A tryptophan near the end of a helix, met by side chains from several binder helices, marked the modelled binding site on the target, a bacterial Nif11 domain-containing protein. Variants of an 86-residue minibinder were ranked against this target. All structures and outcomes were computed from predictions of the interface, and none was measured.

Target sequence: MPREAFERFRALVLREPELQARLRDVQESAAFLELVVRLGGERGCHFTSEEVRAVWQEARRAWFERWP

Starting binder sequence: MSKLVRELIEDIKKEGKKRLKKAESNDEKLEEVKKAVEKVFKKRGVKINEKEKEFKFHYAINVIPVFQPSLPLEKILEIMVEMLLN

Here is the predicted structure of the unmutated complex.
Amino acid sequence: MPREAFERFRALVLREPELQARLRDVQESAAFLELVVRLGGERGCHFTSEEVRAVWQEARRAWFERWP
Amino acid sequence: MSKLVRELIEDIKKEGKKRLKKAESNDEKLEEVKKAVEKVFKKRGVKINEKEKEFKFHYAINVIPVFQPSLPLEKILEIMVEMLLN
């Protein structure tokens, strides 16, 4: 369920340039995680910073695996 | 995309390939990518703004892949290089 909530939030982010800009403006990783959780909750997409961190680490691993 | 940016991306891909083979953990891989980028910029005499460097790496490596997972590596590197040049 938390992963499904995050996937819904990700879809919202991709459609909303203002939300993208807010996420882009944050300059520290701890503040970034807090903002993601807060913005998700405002949109009914409830997940914790720990769940975001897990998604973040998985995406980072996948990114490094794309390297030629 | 400018010639400089294209050349930086190609150099970063080559240097990163060598460095990532040696790294085992995600933290080590993150550090090796940062080192690869810094080495490439230094080799070409191109300055990085040190004050914003950690944010730019954070954004390209941790943020973009989470929210735009379908972007190809070359596009992510282009975004990263553009931010590091400014």
């Amino acid at each position: 369920m938390p992963r499904e909530a995050f996937e819904r939030f990700r879809a919202l982010v991709l459609r909303e340039p203002e939300l993208q800009a807010r996420l882009r403006d944050v300059q520290e990783s701890a503040a970034f995680l807090e903002l993601v959780v807060r913005l998700g909750g405002e949109r009914g997409c409830h997940f914790t910073s720990e769940e975001v961190r897990a998604v973040w680490q998985e995406a980072r691993r996948a990114w490094f695996e794309r390297w030629p | 995309m400018s010639k400089l940016v294209r050349e930086l991306i190609e150099d970063i891909k080559k240097e990163g390939k060598k460095r990532l083979k040696k790294a085992e953990s995600n933290d080590e891989k993150l550090e090796e990518v940062k080192k690869a980028v810094e080495k490439v910029f230094k080799k070409r005499g191109v300055k990085i703004n040190e004050k914003e460097k950690e944010f730019k790496f954070h954004y390209a490596i941790n943020v973009i892949p989470v929210f735009q997972p379908s972007l190809p590596l070359e596009k992510i590197l282009e975004i990263m290089v553009e931010m590091l040049l400014n």

Each step made one substitution in the best binder so far, termed the parent, and was compared with it. The binder's third helix ran across the site, while its other helices gathered around the target's C-terminal stretch, which included that tryptophan, W63.

Step 1 made F55K in the binder's third helix, where the phenylalanine had rested against target R24, V26 and Q27. The takeaway was that predicted binding improved. The lysine lay against target D25 instead. A flexible, charged side chain probably suited this largely polar patch better than an aromatic ring. F55K was carried forward.

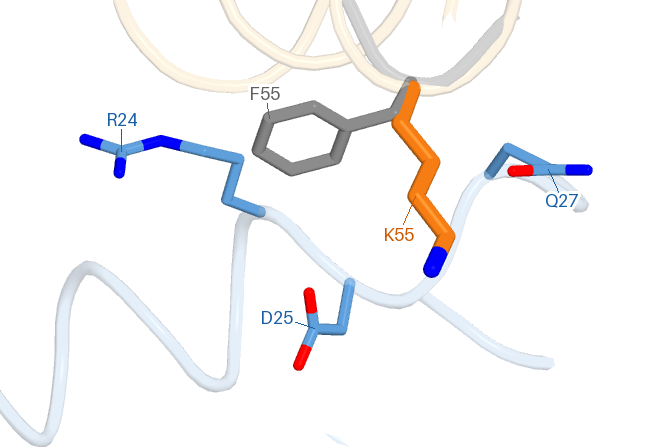
F55K near target R24, D25 and Q27, with the old binder laid onto the new pose, the old side chain in gray, the new one in orange and target residues in blue. Throughout, dashed lines are the polar contacts of just the one model drawn; the text follows the consensus of the predictions, so the two can differ.

Step 2 made F67D at the end of the third helix, where the ring had sat among target F6, F9, R10, V13, L23 and V36. The variant's predicted affinity decreased sharply. The binder could not be placed reliably, so no new contacts could be assigned. Replacing a large ring with a small charged group in a mostly hydrophobic pocket was the likely cost. The parent was retained.

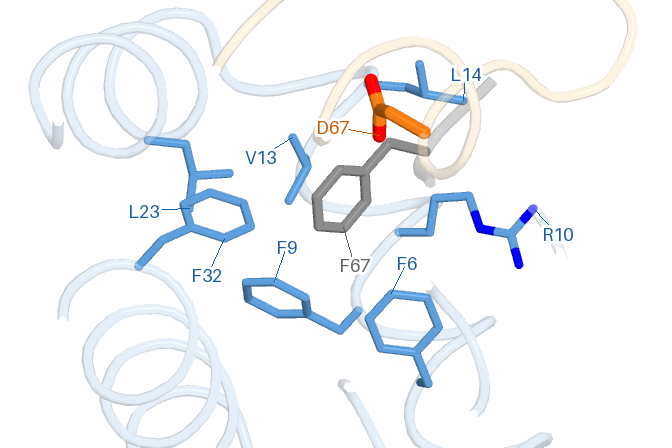
F67D with target F6, F9, R10, V13, L14, L23 and F32.

Step 3 made L77G in the fourth helix, removing a side chain that had touched target W67. The binder was predicted to bind about as well as before. Glycine kept no consistent contact with the target, which suggested that the leucine's contact had contributed little. The substitution was not adopted.

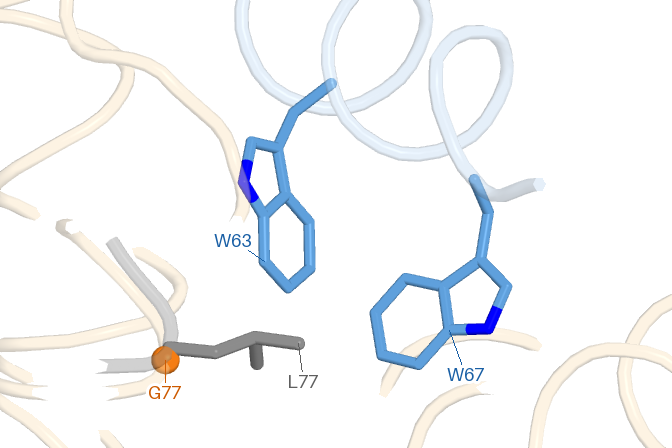
L77G beside target W63 and W67.

Step 4 made I76L, also in the fourth helix, where the isoleucine had leaned on target W63. The substitution was computed to be essentially binding-neutral. Leucine still met W63, although binder V33 and I61 lost touch with that tryptophan, and binder L77 with target W67. Either aliphatic isomer appeared adequate here, and the parent kept I76.

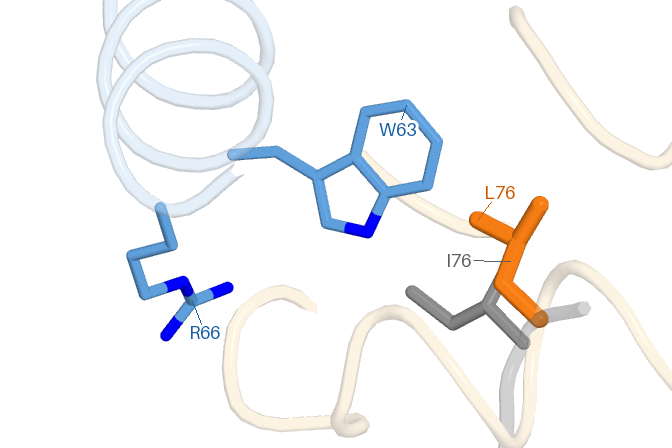
I76L beside target W63 and R66.

Step 5 made K55E, reversing the charge of the binder residue that lay against target D25. The model suggested that this left affinity about where it was. The glutamate formed a salt bridge with target R24 but also sat near the like charge of D25. With opposite charges side by side, the target apparently offered a partner to a residue of either sign. K55 was retained.

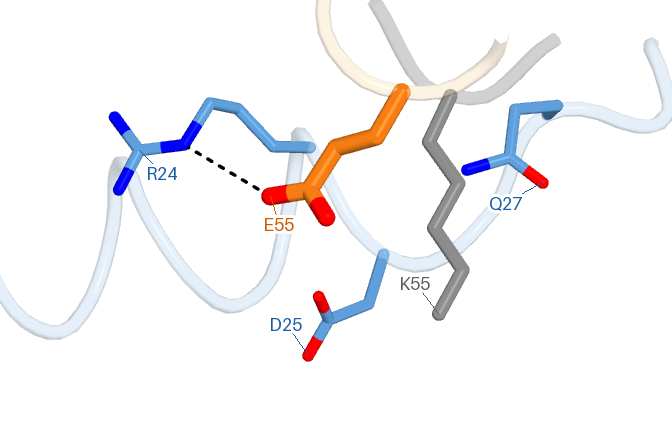
K55E with target R24, D25 and Q27.

Step 6 made K17I in the first helix, where the lysine had touched the target's terminal residue, P68. Introducing it brought no real shift in predicted binding. Isoleucine touched the same proline, so this peripheral contact probably did not depend on charge. The parent was unchanged.

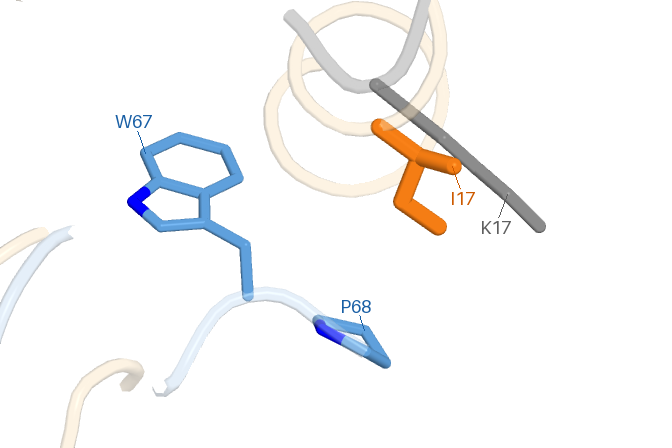
K17I near target W67 and P68.

Step 7 made P65Y in the third helix, where the proline had fitted against target A59 and W63. The upshot was that predicted binding deteriorated. Tyrosine kept those neighbours and reached target R60, and binder L30 gained contact with target R60 and F64. However, binder N26 lost its backbone hydrogen bond to R60, binder K55 left target D25, and binder I61 left W63. The bulky ring may have shifted the binder on the target helix. P65 was kept.

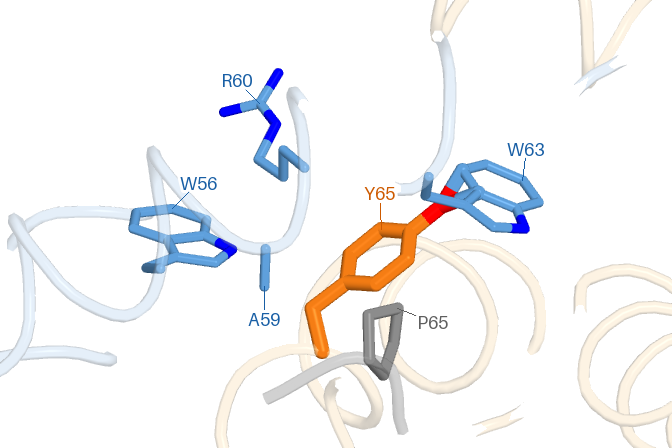
P65Y with target W56, A59, R60 and W63.

Step 8 made K55Y, replacing the lysine that lay against target D25. The variant's modelled affinity decreased. This was despite a hydrogen bond from the tyrosine to target R24 and contact with R24, D25 and Q27. Taken with phenylalanine, lysine and glutamate, the result suggested that this patch preferred flexible, charged side chains to rings, even a ring with a polar tip. The lysine stayed.

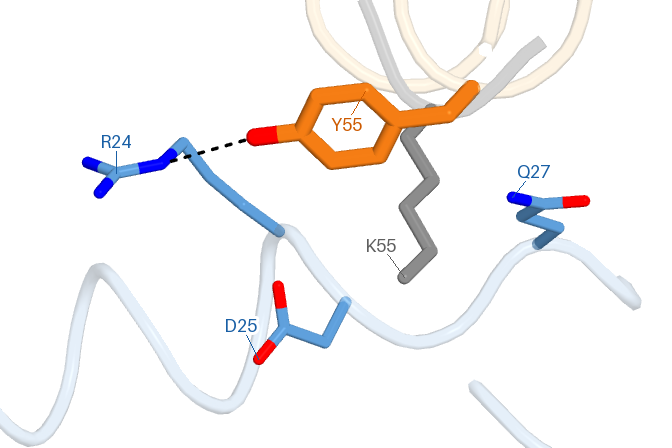
K55Y with target R24, D25 and Q27.

Step 9 made P69W in the loop after the third helix, where the proline had touched target R10 and formed a backbone hydrogen bond to target R66. The binder was predicted to bind worse with it. Tryptophan preserved both interactions, so the contacts did not explain the result. Proline's restricted backbone may have helped to shape the loop, and it was retained.

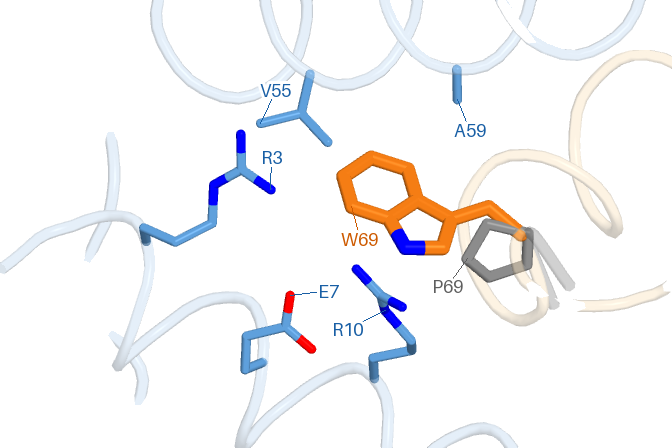
P69W with target R3, E7, R10, V55 and A59.

Step 10 made L73M in the fourth helix, where the leucine had lain against target W63 and W67. The substitution was close to binding-neutral in the prediction. Methionine kept both tryptophans as neighbours and reached target R66, while binder K17 lost contact with target P68. One hydrophobic side chain seemed to stand in for another of similar size. The parent was left as it was.

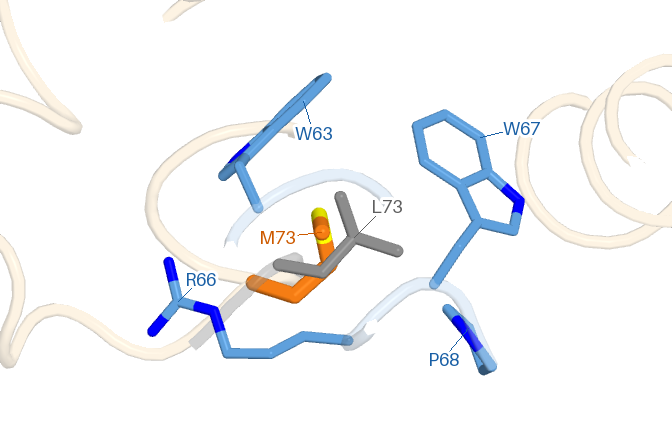
L73M with target W63, R66, W67 and P68.

Step 11 made V33R in the second helix, where the valine had nestled among target W63, F64 and W67. The model suggested that affinity was lower than before. Arginine touched F64 and W67 and hydrogen-bonded to their backbone, but no longer met W63. Binder L30 gained contact with F64, whereas binder L20 parted from F64 and W67, and binder K13 lost its backbone hydrogen bond to W67. A long, charged side chain probably disturbed the packing around this aromatic cluster. V33 was kept.

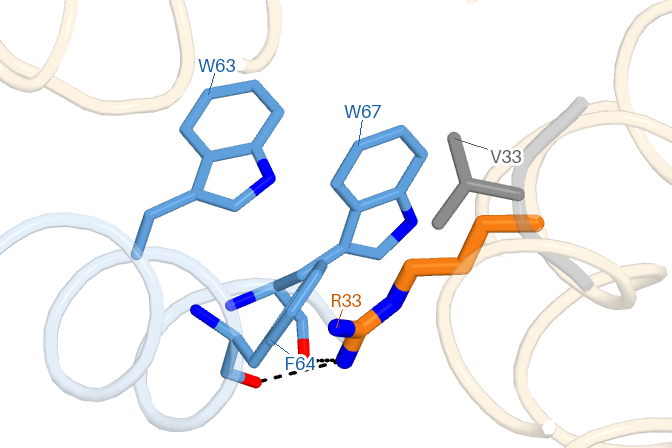
V33R among target W63, F64 and W67.

Step 12 made L30E in the second helix, where the leucine had only grazed target R60 and F64. Introducing it gave a large improvement in predicted binding. The glutamate formed a salt bridge with R60, and turning a marginal nonpolar contact into a well-placed charge pair was the likely benefit. Elsewhere, binder L73 reached target R66 and binder E52 drew near the like charge of target D25. Binder V33 left target W63, and backbone-mediated hydrogen bonds from binder K13 to target W67 and from binder H58 to target V26 were lost. L30E was carried forward alongside F55K.

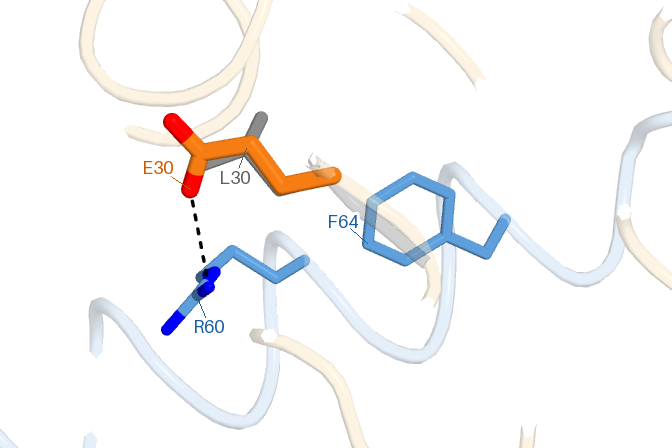
L30E beside target R60 and F64.

Step 13 made V33M, replacing a valine that in the new parent touched target F64 and W67. The result was that computed binding deteriorated. Methionine met target W63 and W67 but not F64, which also lost its contact with binder N26. Since arginine had fared poorly too, the position probably favored a compact side chain over a long one, whether charged or not. The valine remained.

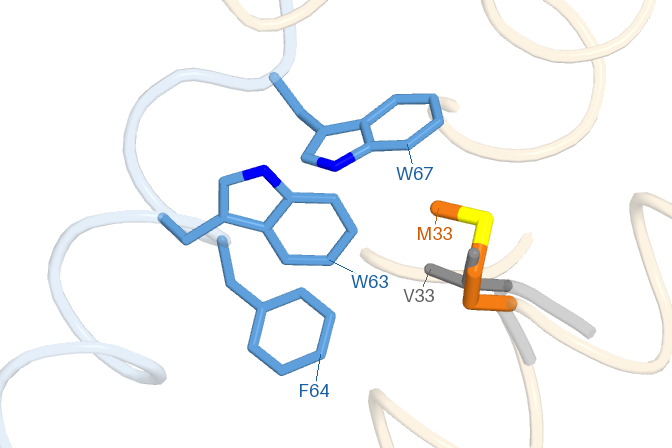
V33M among target W63, F64 and W67.

Step 14 made F67Y, adding a hydroxyl to the ring enclosed by target F6, F9, R10, V13, L23, F32 and V36. The variant's expected affinity decreased. Tyrosine kept R10 and V13 but exchanged the rest of the pocket for target L14 and Q20. As with aspartate, the pocket appeared to accommodate a polar group poorly. F67 was retained.

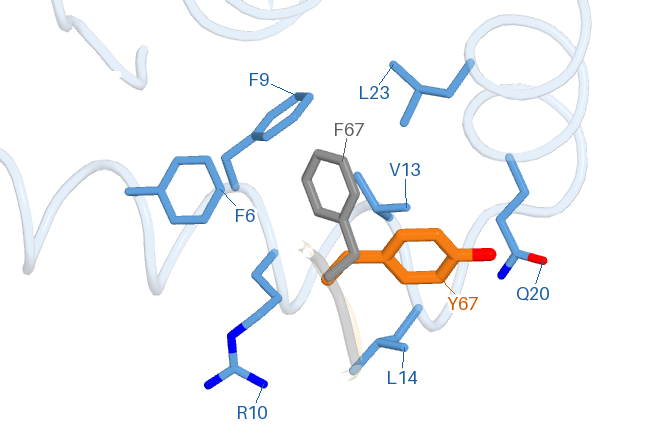
F67Y with target F6, F9, R10, V13, L14, Q20 and L23.

Step 15 made E30D, shortening by one methylene the side chain that formed a salt bridge with target R60. The binder was predicted to bind far worse. Aspartate still formed the salt bridge, but binder P65 lost contact with target A59, and binder F67 with target F32. Binder H58 regained its hydrogen bond to the backbone of target V26, and binder E52 was no longer close to target D25. Charge alone seemed insufficient, and the shorter side chain may have reached R60 only at the expense of packing elsewhere. E30 was kept.

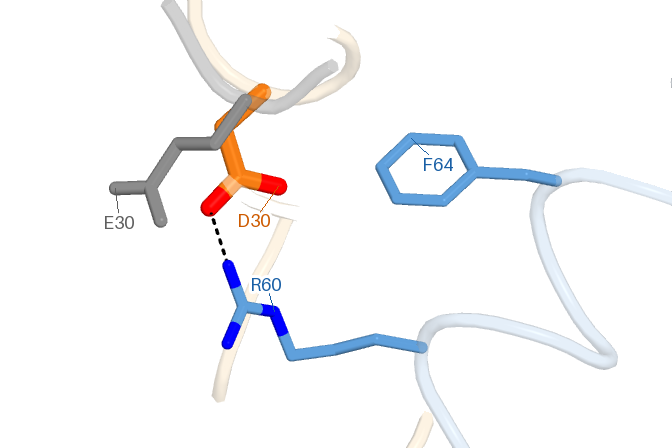
E30D beside target R60 and F64.

Step 16 made H58F in the third helix, where the histidine had touched target V26, Q27 and F32. The substitution was a gain for predicted binding. Phenylalanine kept those contacts and extended to target E28 and S29, while binder Y59 gained contact with target L23. The larger, less polar ring probably covered this loop and the start of the adjoining helix more fully. H58F was carried forward.

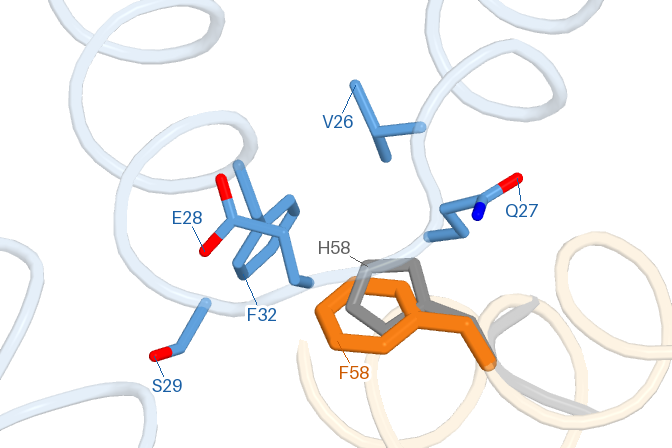
H58F with target V26, Q27, E28, S29 and F32.

The best design overall combined L30E, F55K and H58F. It ranked far above the starting binder, and its interface was predicted with confidence.

Final binder sequence: MSKLVRELIEDIKKEGKKRLKKAESNDEKEEEVKKAVEKVFKKRGVKINEKEKEKKFFYAINVIPVFQPSLPLEKILEIMVEMLLN

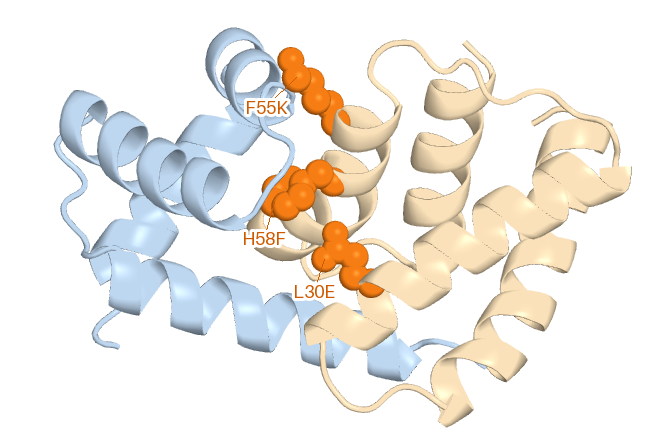
The whole final complex, with the target in pale blue, the binder in pale orange and the side chains that differ from the start as orange spheres.

The predictions favored a binder that filled the target's hydrophobic pocket and paired with the charges nearby. Binder position 67 did best as phenylalanine, seated among target F6, F9, V13, L23, F32 and V36, and phenylalanine at 58 covered the target from V26 to S29. Position 30 called for glutamate, with both the charge and the reach to suit target R60. Position 55 favored a flexible, charged residue beside target R24 and D25, and in the final model its lysine formed a salt bridge with D25. Compact residues suited the target's C-terminal stretch, with binder V33 against F64 and W67 and binder P65 against A59 and W63. Proline was also preferred to tryptophan in the binder's loop at 69.

The predictions argued against polar groups at binder position 67, aspartate or leucine at 30, aromatic rings at 55, and long or bulky side chains at 33, 65 and 69. Positions 17, 73, 76 and 77 each tolerated the one substitution tried. Added contacts or hydrogen bonds did not by themselves improve predicted binding, which appeared to depend more on matching side-chain size and polarity to the local target surface.